# Editing a minibinder against a cyclophilin-like protein

The target is a cyclophilin-like domain-containing protein from Pseudomonadota.

Target sequence: MKIRLVAGAQTATATLYDNATARDFAALLPLTLTLTDYDRIERVADLPRKLSTQGAPEGMAPVAGELTHYAPWGNLAIFIEPRSYSRSLLPLGKVDEGLSVLSQPGPYQVRIERAEP

Starting binder: MSEEKRRKLEIYKRRLEKSVDPLIKAIKERSIPDMIAVLYGMEDDFNEMRKIASDEIVKEMGKIIYEDFMRKLRKLQ

Modelled complex:
Amino acid sequence: MKIRLVAGAQTATATLYDNATARDFAALLPLTLTLTDYDRIERVADLPRKLSTQGAPEGMAPVAGELTHYAPWGNLAIFIEPRSYSRSLLPLGKVDEGLSVLSQPGPYQVRIERAEP
Amino acid sequence: MSEEKRRKLEIYKRRLEKSVDPLIKAIKERSIPDMIAVLYGMEDDFNEMRKIASDEIVKEMGKIIYEDFMRKLRKLQ
Repeated sequence: MKIRLVAGAQTATATLYDNATARDFAALLPLTLTLTDYDRIERVADLPRKLSTQGAPEGMAPVAGELTHYAPWGNLAIFIEPRSYSRSLLPLGKVDEGLSVLSQPGPYQVRIERAEP
Repeated sequence: MSEEKRRKLEIYKRRLEKSVDPLIKAIKERSIPDMIAVLYGMEDDFNEMRKIASDEIVKEMGKIIYEDFMRKLRKLQ
């Protein structure tokens, strides 16, 4: 499933993976979130609820542009740069275009929505 | 220690501090899967700290986290 992340006049696009956690994230859309910096490598926001972990891997090592859910905190974490493997970090999807839009320093507001209504 | 190591150490310290409330919540809700998820994440954060900091620094962080956890656990009754 394709999604848009709209920050002011600029837009990034991403594709959600075909997994239960990502489908549960899609069920929350549309969302308006404030993304904040967590170190220079990720932008994070709390979600209104925890996502399903059904069938999820134990953890992952995200690449740049990866959309993730850190189960302990119930968040959306978008990685600007890769990080080492972490358990409880779960895959949601990957940015297709506009990672530079998301790489701006936080805080900033983003509207996240399905790309084709 | 180097500026980069000090920055990373502070990041993992804050991750551990932020994980105490979720652990308490998982216990309150009697959710074993949530407890395991939090504990696995915390263990990995401690392991990252061990790569860049002395055993004494990591032990002191563990003591801080334990004291915060126990204080909050006692309030659950």

Every structure and binding outcome here comes from computation, and none has been measured.

## Helix 1 and the target's Y38 region

What happens when the starting binder, our first parent, takes I11M, P22K, D34Q and E48S? Its I11 rests against target Y38 and D39, P22 lies on target P72, D34 pairs with target K50, and E48 grazes target S84.

Prediction: Computed affinity falls sharply, and the edits are dropped. The binder shifts, with K22 reaching target D46 and W73 and Q34 hydrogen bonding to the backbone of target P72. M11 loses target Y38, so the new contacts may come at the expense of the original fit.

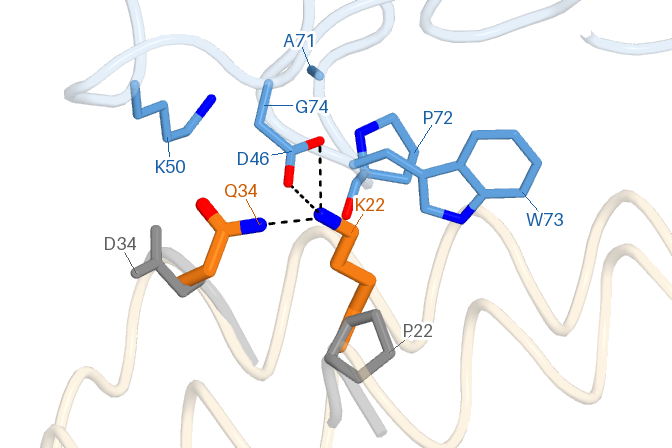
P22K and D34Q near target D46, K50, P72 and W73, with the old binder laid onto the new pose (old side chains gray, new ones orange, target residues blue). Each close-up shows one of several predicted models, with close polar atoms joined by dashes; the text follows the consensus of the predictions, so the two can differ.

How about E4D, R7E, I11F and E48T? Alongside positions 11 and 48, this changes the two binder residues near target R40: E4, which forms a salt bridge with it, and R7, which shares its charge.

Prediction: The variant comes out far behind the parent and is set aside. It has no reliable modelled placement on the target, so contacts cannot tell us which edit is responsible.

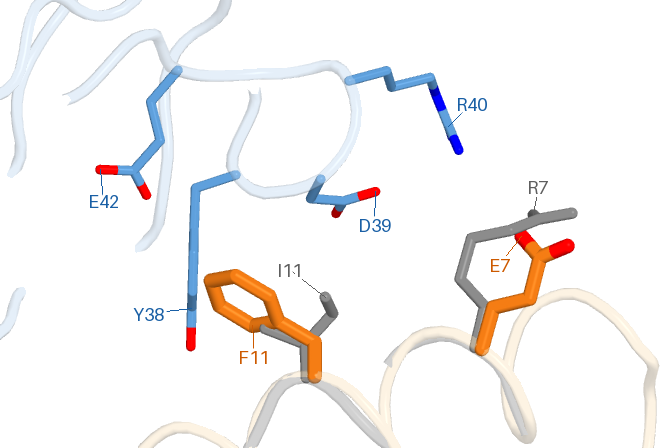
I11F and R7E laid onto the parent's pose, beside target Y38, D39 and R40.

## Helix 2 and the target's R87 loop

What does Y40N do alone? The binder's Y40 lays its ring against target R87.

Prediction: Computed binding is essentially unchanged, so the parent stays. N40 still leans on target R87 and adds hydrogen bonds to it. Polar contacts plausibly make up for the lost aromatic surface.

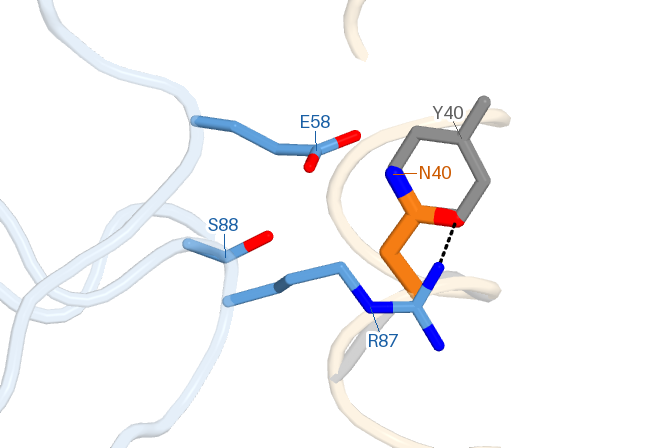
Y40N beside target E58, R87 and S88.

And E4R, D34Y, Y40D and E48K together? In the parent, E4 and D34 form salt bridges with target R40 and K50, Y40 meets target R87, and E48 skims target S84.

Prediction: The combination is computed to be unfavorable and is not kept. D40 pairs with target R87, but the binder's D44 loses its own salt bridge there. Y34 rests on target K50 and P72, R4 has no steady partner, and K48 hydrogen bonds to target Y85 and S86 while approaching the positive R83. The lost charge pairs may outweigh the gains.

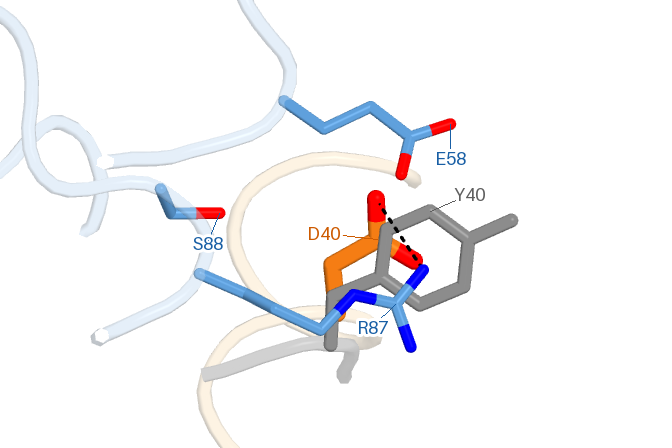
Y40D with target E58, R87 and S88.

## The target's aromatic patch

What follows from E4P, Y12F, R15Q and K18H? The binder's R15 lies against target Y38, Y70 and W73, and K18 also touches W73. E4 pairs with target R40, while Y12 brushes target R83 and S84.

Prediction: These edits are expected to weaken binding greatly, and the parent stands. No dependable bound arrangement emerges. Shortening two long side chains over the aromatic patch could be costly, as could a proline in helix 1, but the effects cannot be separated.

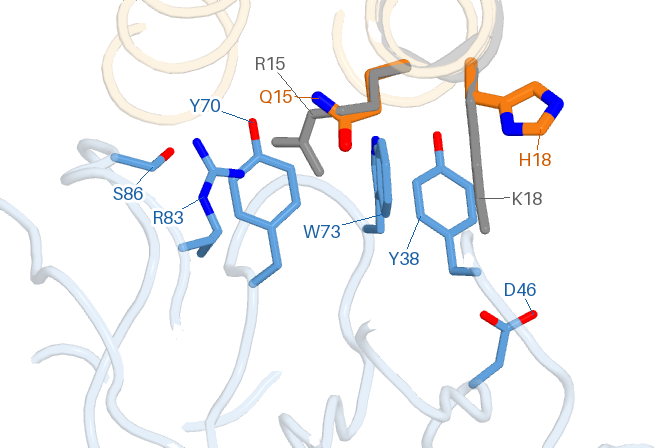
R15Q and K18H laid onto the parent's pose, near target Y38, D46, Y70 and W73.

## Binder positions 11 and 40

What if I11A shrinks one side chain while Y40W enlarges another? I11 sits against target Y38 and D39, and Y40 against target R87.

Prediction: Computed affinity rises, and this variant becomes the parent. A11 keeps touching target Y38, and W40 spans target E58 and R87. Nearby on helix 1, K8 gains a salt bridge with target E81, and Y12 settles on target I41 and R83. A smaller residue may let this helix seat better, though both edits arrive together.

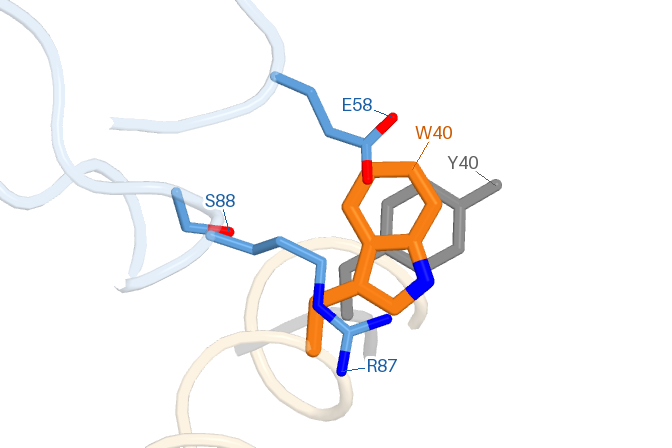
Y40W next to target E58, R87 and S88.

How does W40N fare in this new parent? It replaces the large ring lying across target E58 and R87 with a small amide.

Prediction: The computed effect is positive, and N40 is carried forward with A11. Asparagine gives up target E58 but stays against R87 and hydrogen bonds to it. Since it also matched tyrosine earlier, a large ring seems unnecessary here.

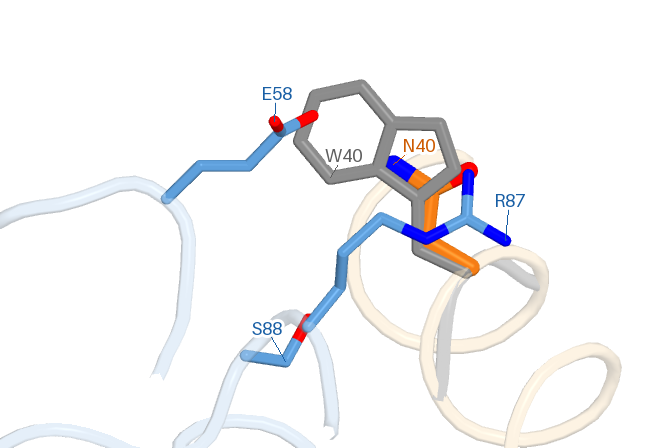
W40N facing target E58, R87 and S88.

What about A11F alone? The binder's A11 meets target Y38 with only a methyl group for a side chain.

Prediction: Modelled affinity falls steeply, so alanine stays. F11 touches target Y38 and D39, but binder K8 and Y12 both lose target I41, and K8 loses its salt bridge with target E81. The ring probably props the helix away from the surface, which fits the poor predictions for earlier variants carrying methionine or phenylalanine here.

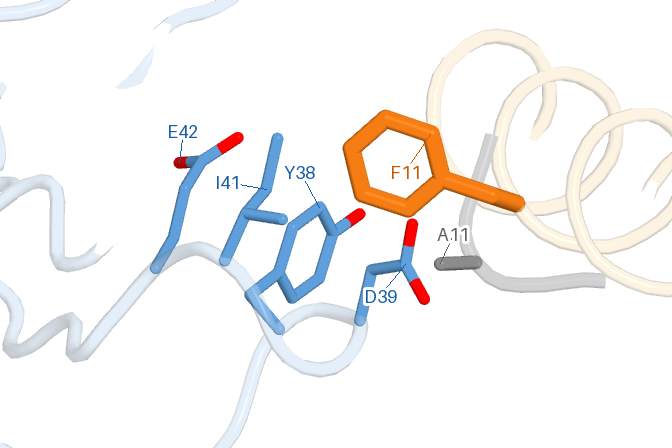
A11F among target Y38, D39, I41 and E42.

## Charged contacts along both helices

What do R14A and D44K do together? Binder R14 rests on target Y38 and hydrogen bonds to the backbone of target D37. Binder D44 touches target S86 and holds R87 by both a salt bridge and a hydrogen bond to its backbone.

Prediction: The pair is computed to be strongly unfavorable and is discarded. The binder finds no convincing placement. Lysine beside target R87 would turn attraction into repulsion, although losing R14 may matter too.

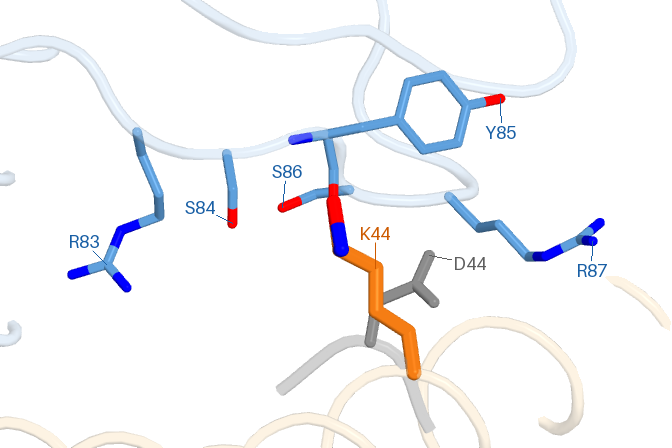
D44K laid onto the parent's pose, along target R83 through R87.

Where do E10F, K18R, E48A and E67K lead? K18 lies on target W73 and E48 now hydrogen bonds to target S84, while E10 and E67 have no lasting target contact.

Prediction: The variant comes out ahead, and all four edits enter the parent. R18 keeps target W73 and adds a salt bridge with target D46. A48 only grazes the target, and F10 and K67 stay uninvolved. Binder K8 also gains target D39, and D44 gains a backbone hydrogen bond with target R83. Arginine suits a site with both a ring and an acid, but its contribution is not isolated.

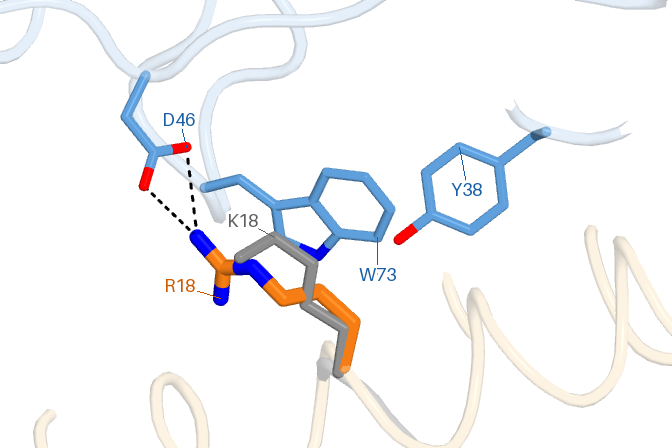
K18R beside target Y38, D46 and W73.

What comes of R14K with P22F? R14 contacts target Y38 and the backbone of D37, while P22 sits lightly by target P72 and W73.

Prediction: Binding is expected to weaken, so neither edit is kept. K14 retains target Y38 but loses the hydrogen bond. F22 reaches target W73, while binder A37 and V38 lose target S88 and P72. Either the missing bond or a disturbed helix 2 could account for the drop.

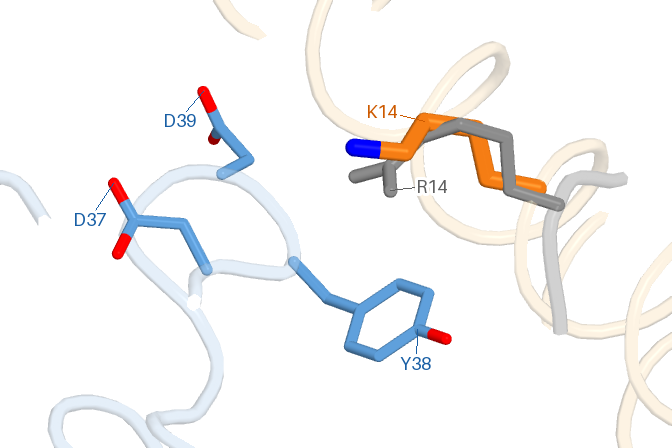
R14K near target D37, Y38 and D39.

How do two added acids, N40D and K67D, affect things? N40 hydrogen bonds to target R87, and K67, on helix 3, has no steady partner on the target.

Prediction: Computed affinity holds about level, and the parent is retained. D40 forms a salt bridge with target R87 but also sits near target E58, so attraction and repulsion may cancel. D67 remains out of contact.

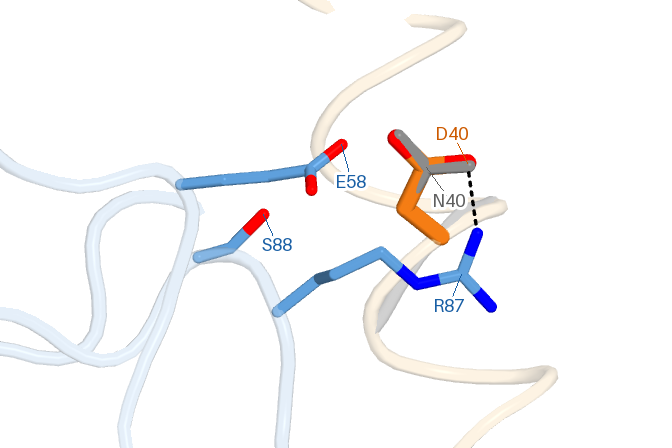
N40D with target E58, R87 and S88.

What about N40W with D44Q? Both of the parent's residues engage target R87, and D44 also contacts target R83 and S86.

Prediction: The computed effect is strongly negative, and both edits are dropped. There is no trustworthy pose to inspect. Tryptophan already trailed asparagine at position 40 but still allowed docking, so losing the charge of D44 is a reasonable suspect.

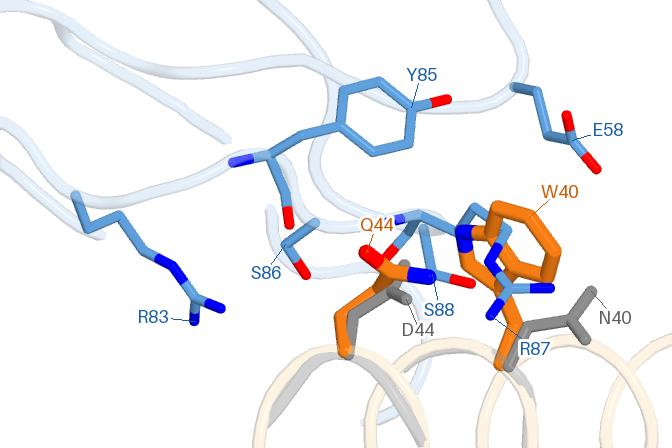
D44Q and N40W laid onto the parent's pose, near target E58, R83, S86 and R87.

## Around target Y70, P72 and W73

What does R15I do by itself? Binder R15 stretches across target Y38, Y70 and W73 and pairs with target E42, though it also lies near the like-charged R83.

Prediction: The edit is expected to weaken binding severely, so arginine stays. I15 only brushes target E42 and R83, and binder K8 and A11 lose contacts as well. Isoleucine is hydrophobic, but it seems too short to cover the rings and cannot form the salt bridge.

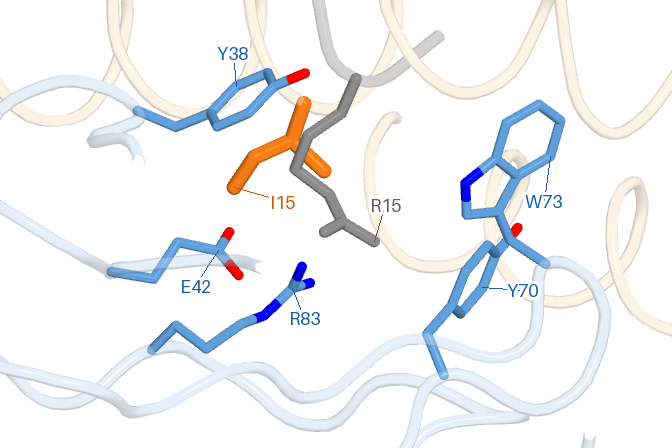
R15I among target Y38, E42, Y70, W73 and R83.

What happens with D34E and A37E? In this parent D34 only skims target K50, and A37 makes a backbone hydrogen bond with target S88.

Prediction: The variant roughly ties with the parent and is not adopted. E37 keeps that bond, pairs with target K50 and rests on target A71 and P72, while E34 stays marginal. Binder K8 loses its salt bridge with target D39, but the contacts do not clearly explain the tie.

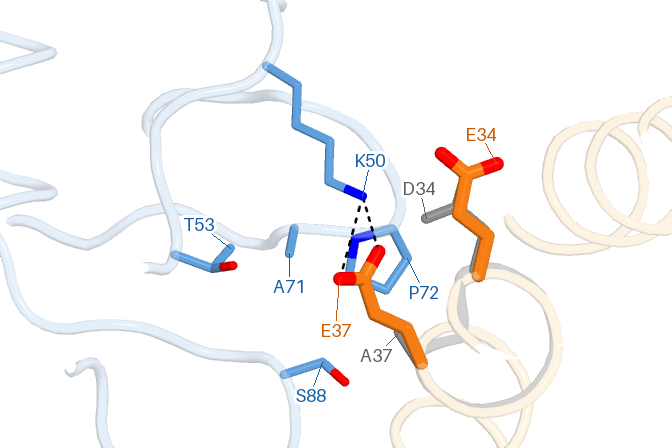
A37E and D34E near target K50, A71, P72 and S88.

How do the hydrophobic edits R18V and E43L fare? R18 engages target D46 and W73, and E43 forms a salt bridge with target R87.

Prediction: Computed affinity falls a long way, leaving the parent in place. The bound position becomes uncertain. Each edit removes a charge pair, one from each contacting helix, and either loss could be the cause.

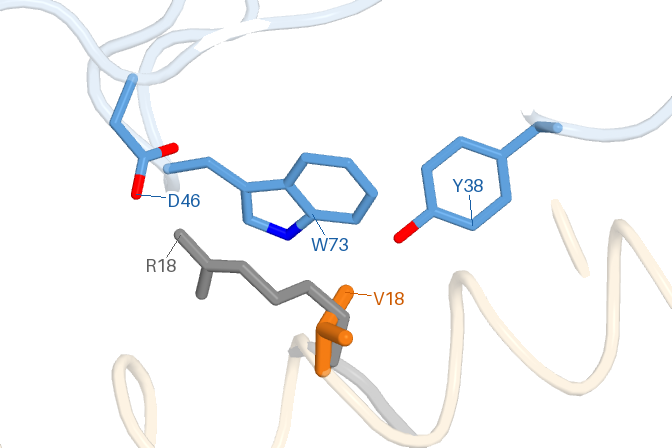
R18V laid onto the parent's pose, beside target Y38, D46 and W73.

What if R18K and A48E restore two starting residues, together with D34K and D68L? R18 holds target D46 and W73. D34 grazes target K50, A48 grazes target R83 and S84, and D68 makes no steady contact.

Prediction: This variant lands far behind and is not kept. Yet K18 retains both partners and E48 hydrogen bonds to target S84, while K34 and L68 have no stable contact. Binder K8 loses target D39, and D44 loses its backbone bond with target R83. These modest changes do not readily explain so large a drop.

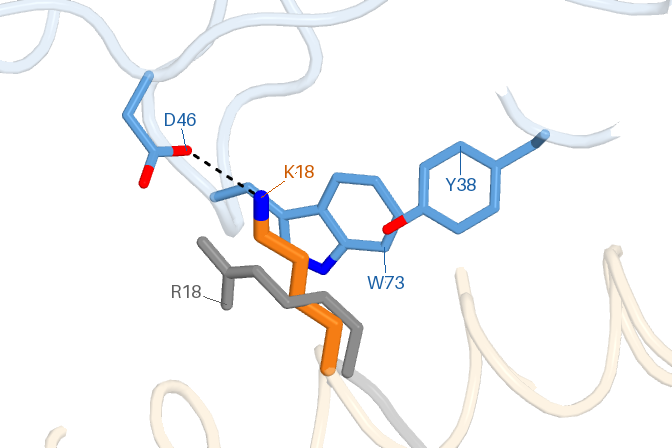
R18K next to target Y38, D46 and W73.

What is the effect of Y12E with V38Y? The binder's Y12 lies on target I41 and R83, and its V38 sits against target P72.

Prediction: The edits are computed to be highly unfavorable and are left out. No reliable complex emerges. Glutamate would cover target I41 poorly, and tyrosine may be too large beside target P72, but neither edit is tested alone.

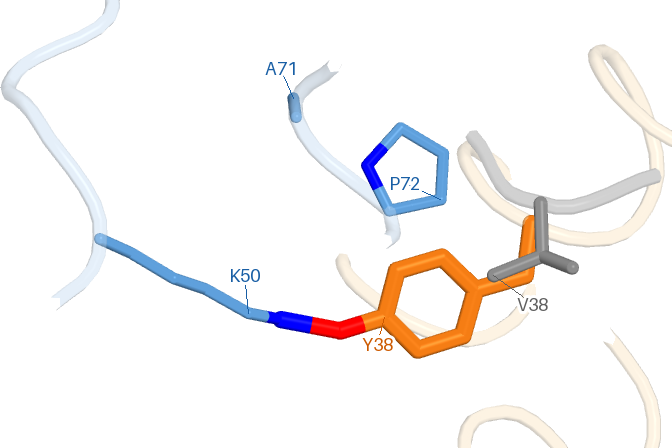
The binder's V38Y laid onto the parent's pose, near target K50, A71 and P72.

## The whole interface

The best design carries E10F, I11A, K18R, Y40N, E48A and E67K. It is predicted to bind far better than the start, with a confidently modelled interface.

Final sequence: MSEEKRRKLFAYKRRLERSVDPLIKAIKERSIPDMIAVLNGMEDDFNAMRKIASDEIVKEMGKIIYKDFMRKLRKLQ

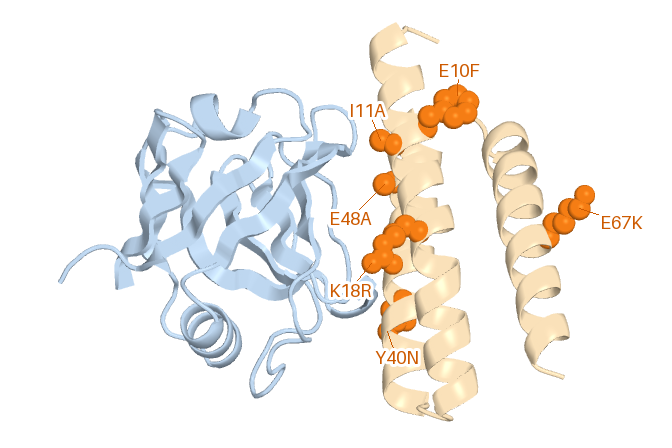
The final complex, with the target pale blue, the binder pale orange and side chains that differ from the start as orange spheres.

On helix 1, the predictions favor a small residue at position 11, against target Y38, with K8 and Y12 reaching target I41. They favor arginine at 15, covering target Y38, Y70 and W73 while pairing with E42. Single edits support both the alanine and this arginine. Arginines at 14 and 18 also appear well suited, though that evidence comes from combined edits.

On helix 2, the favored designs keep acids at 43 and 44 for target R87, a compact valine at 38 against target P72, and a small polar residue at 40, where asparagine and aspartate fare similarly. Above all, the predictions argue against a bulky ring at 11 or a short hydrophobic side chain at 15 and, more tentatively, against removing the binder's charges that meet target D46 and R87.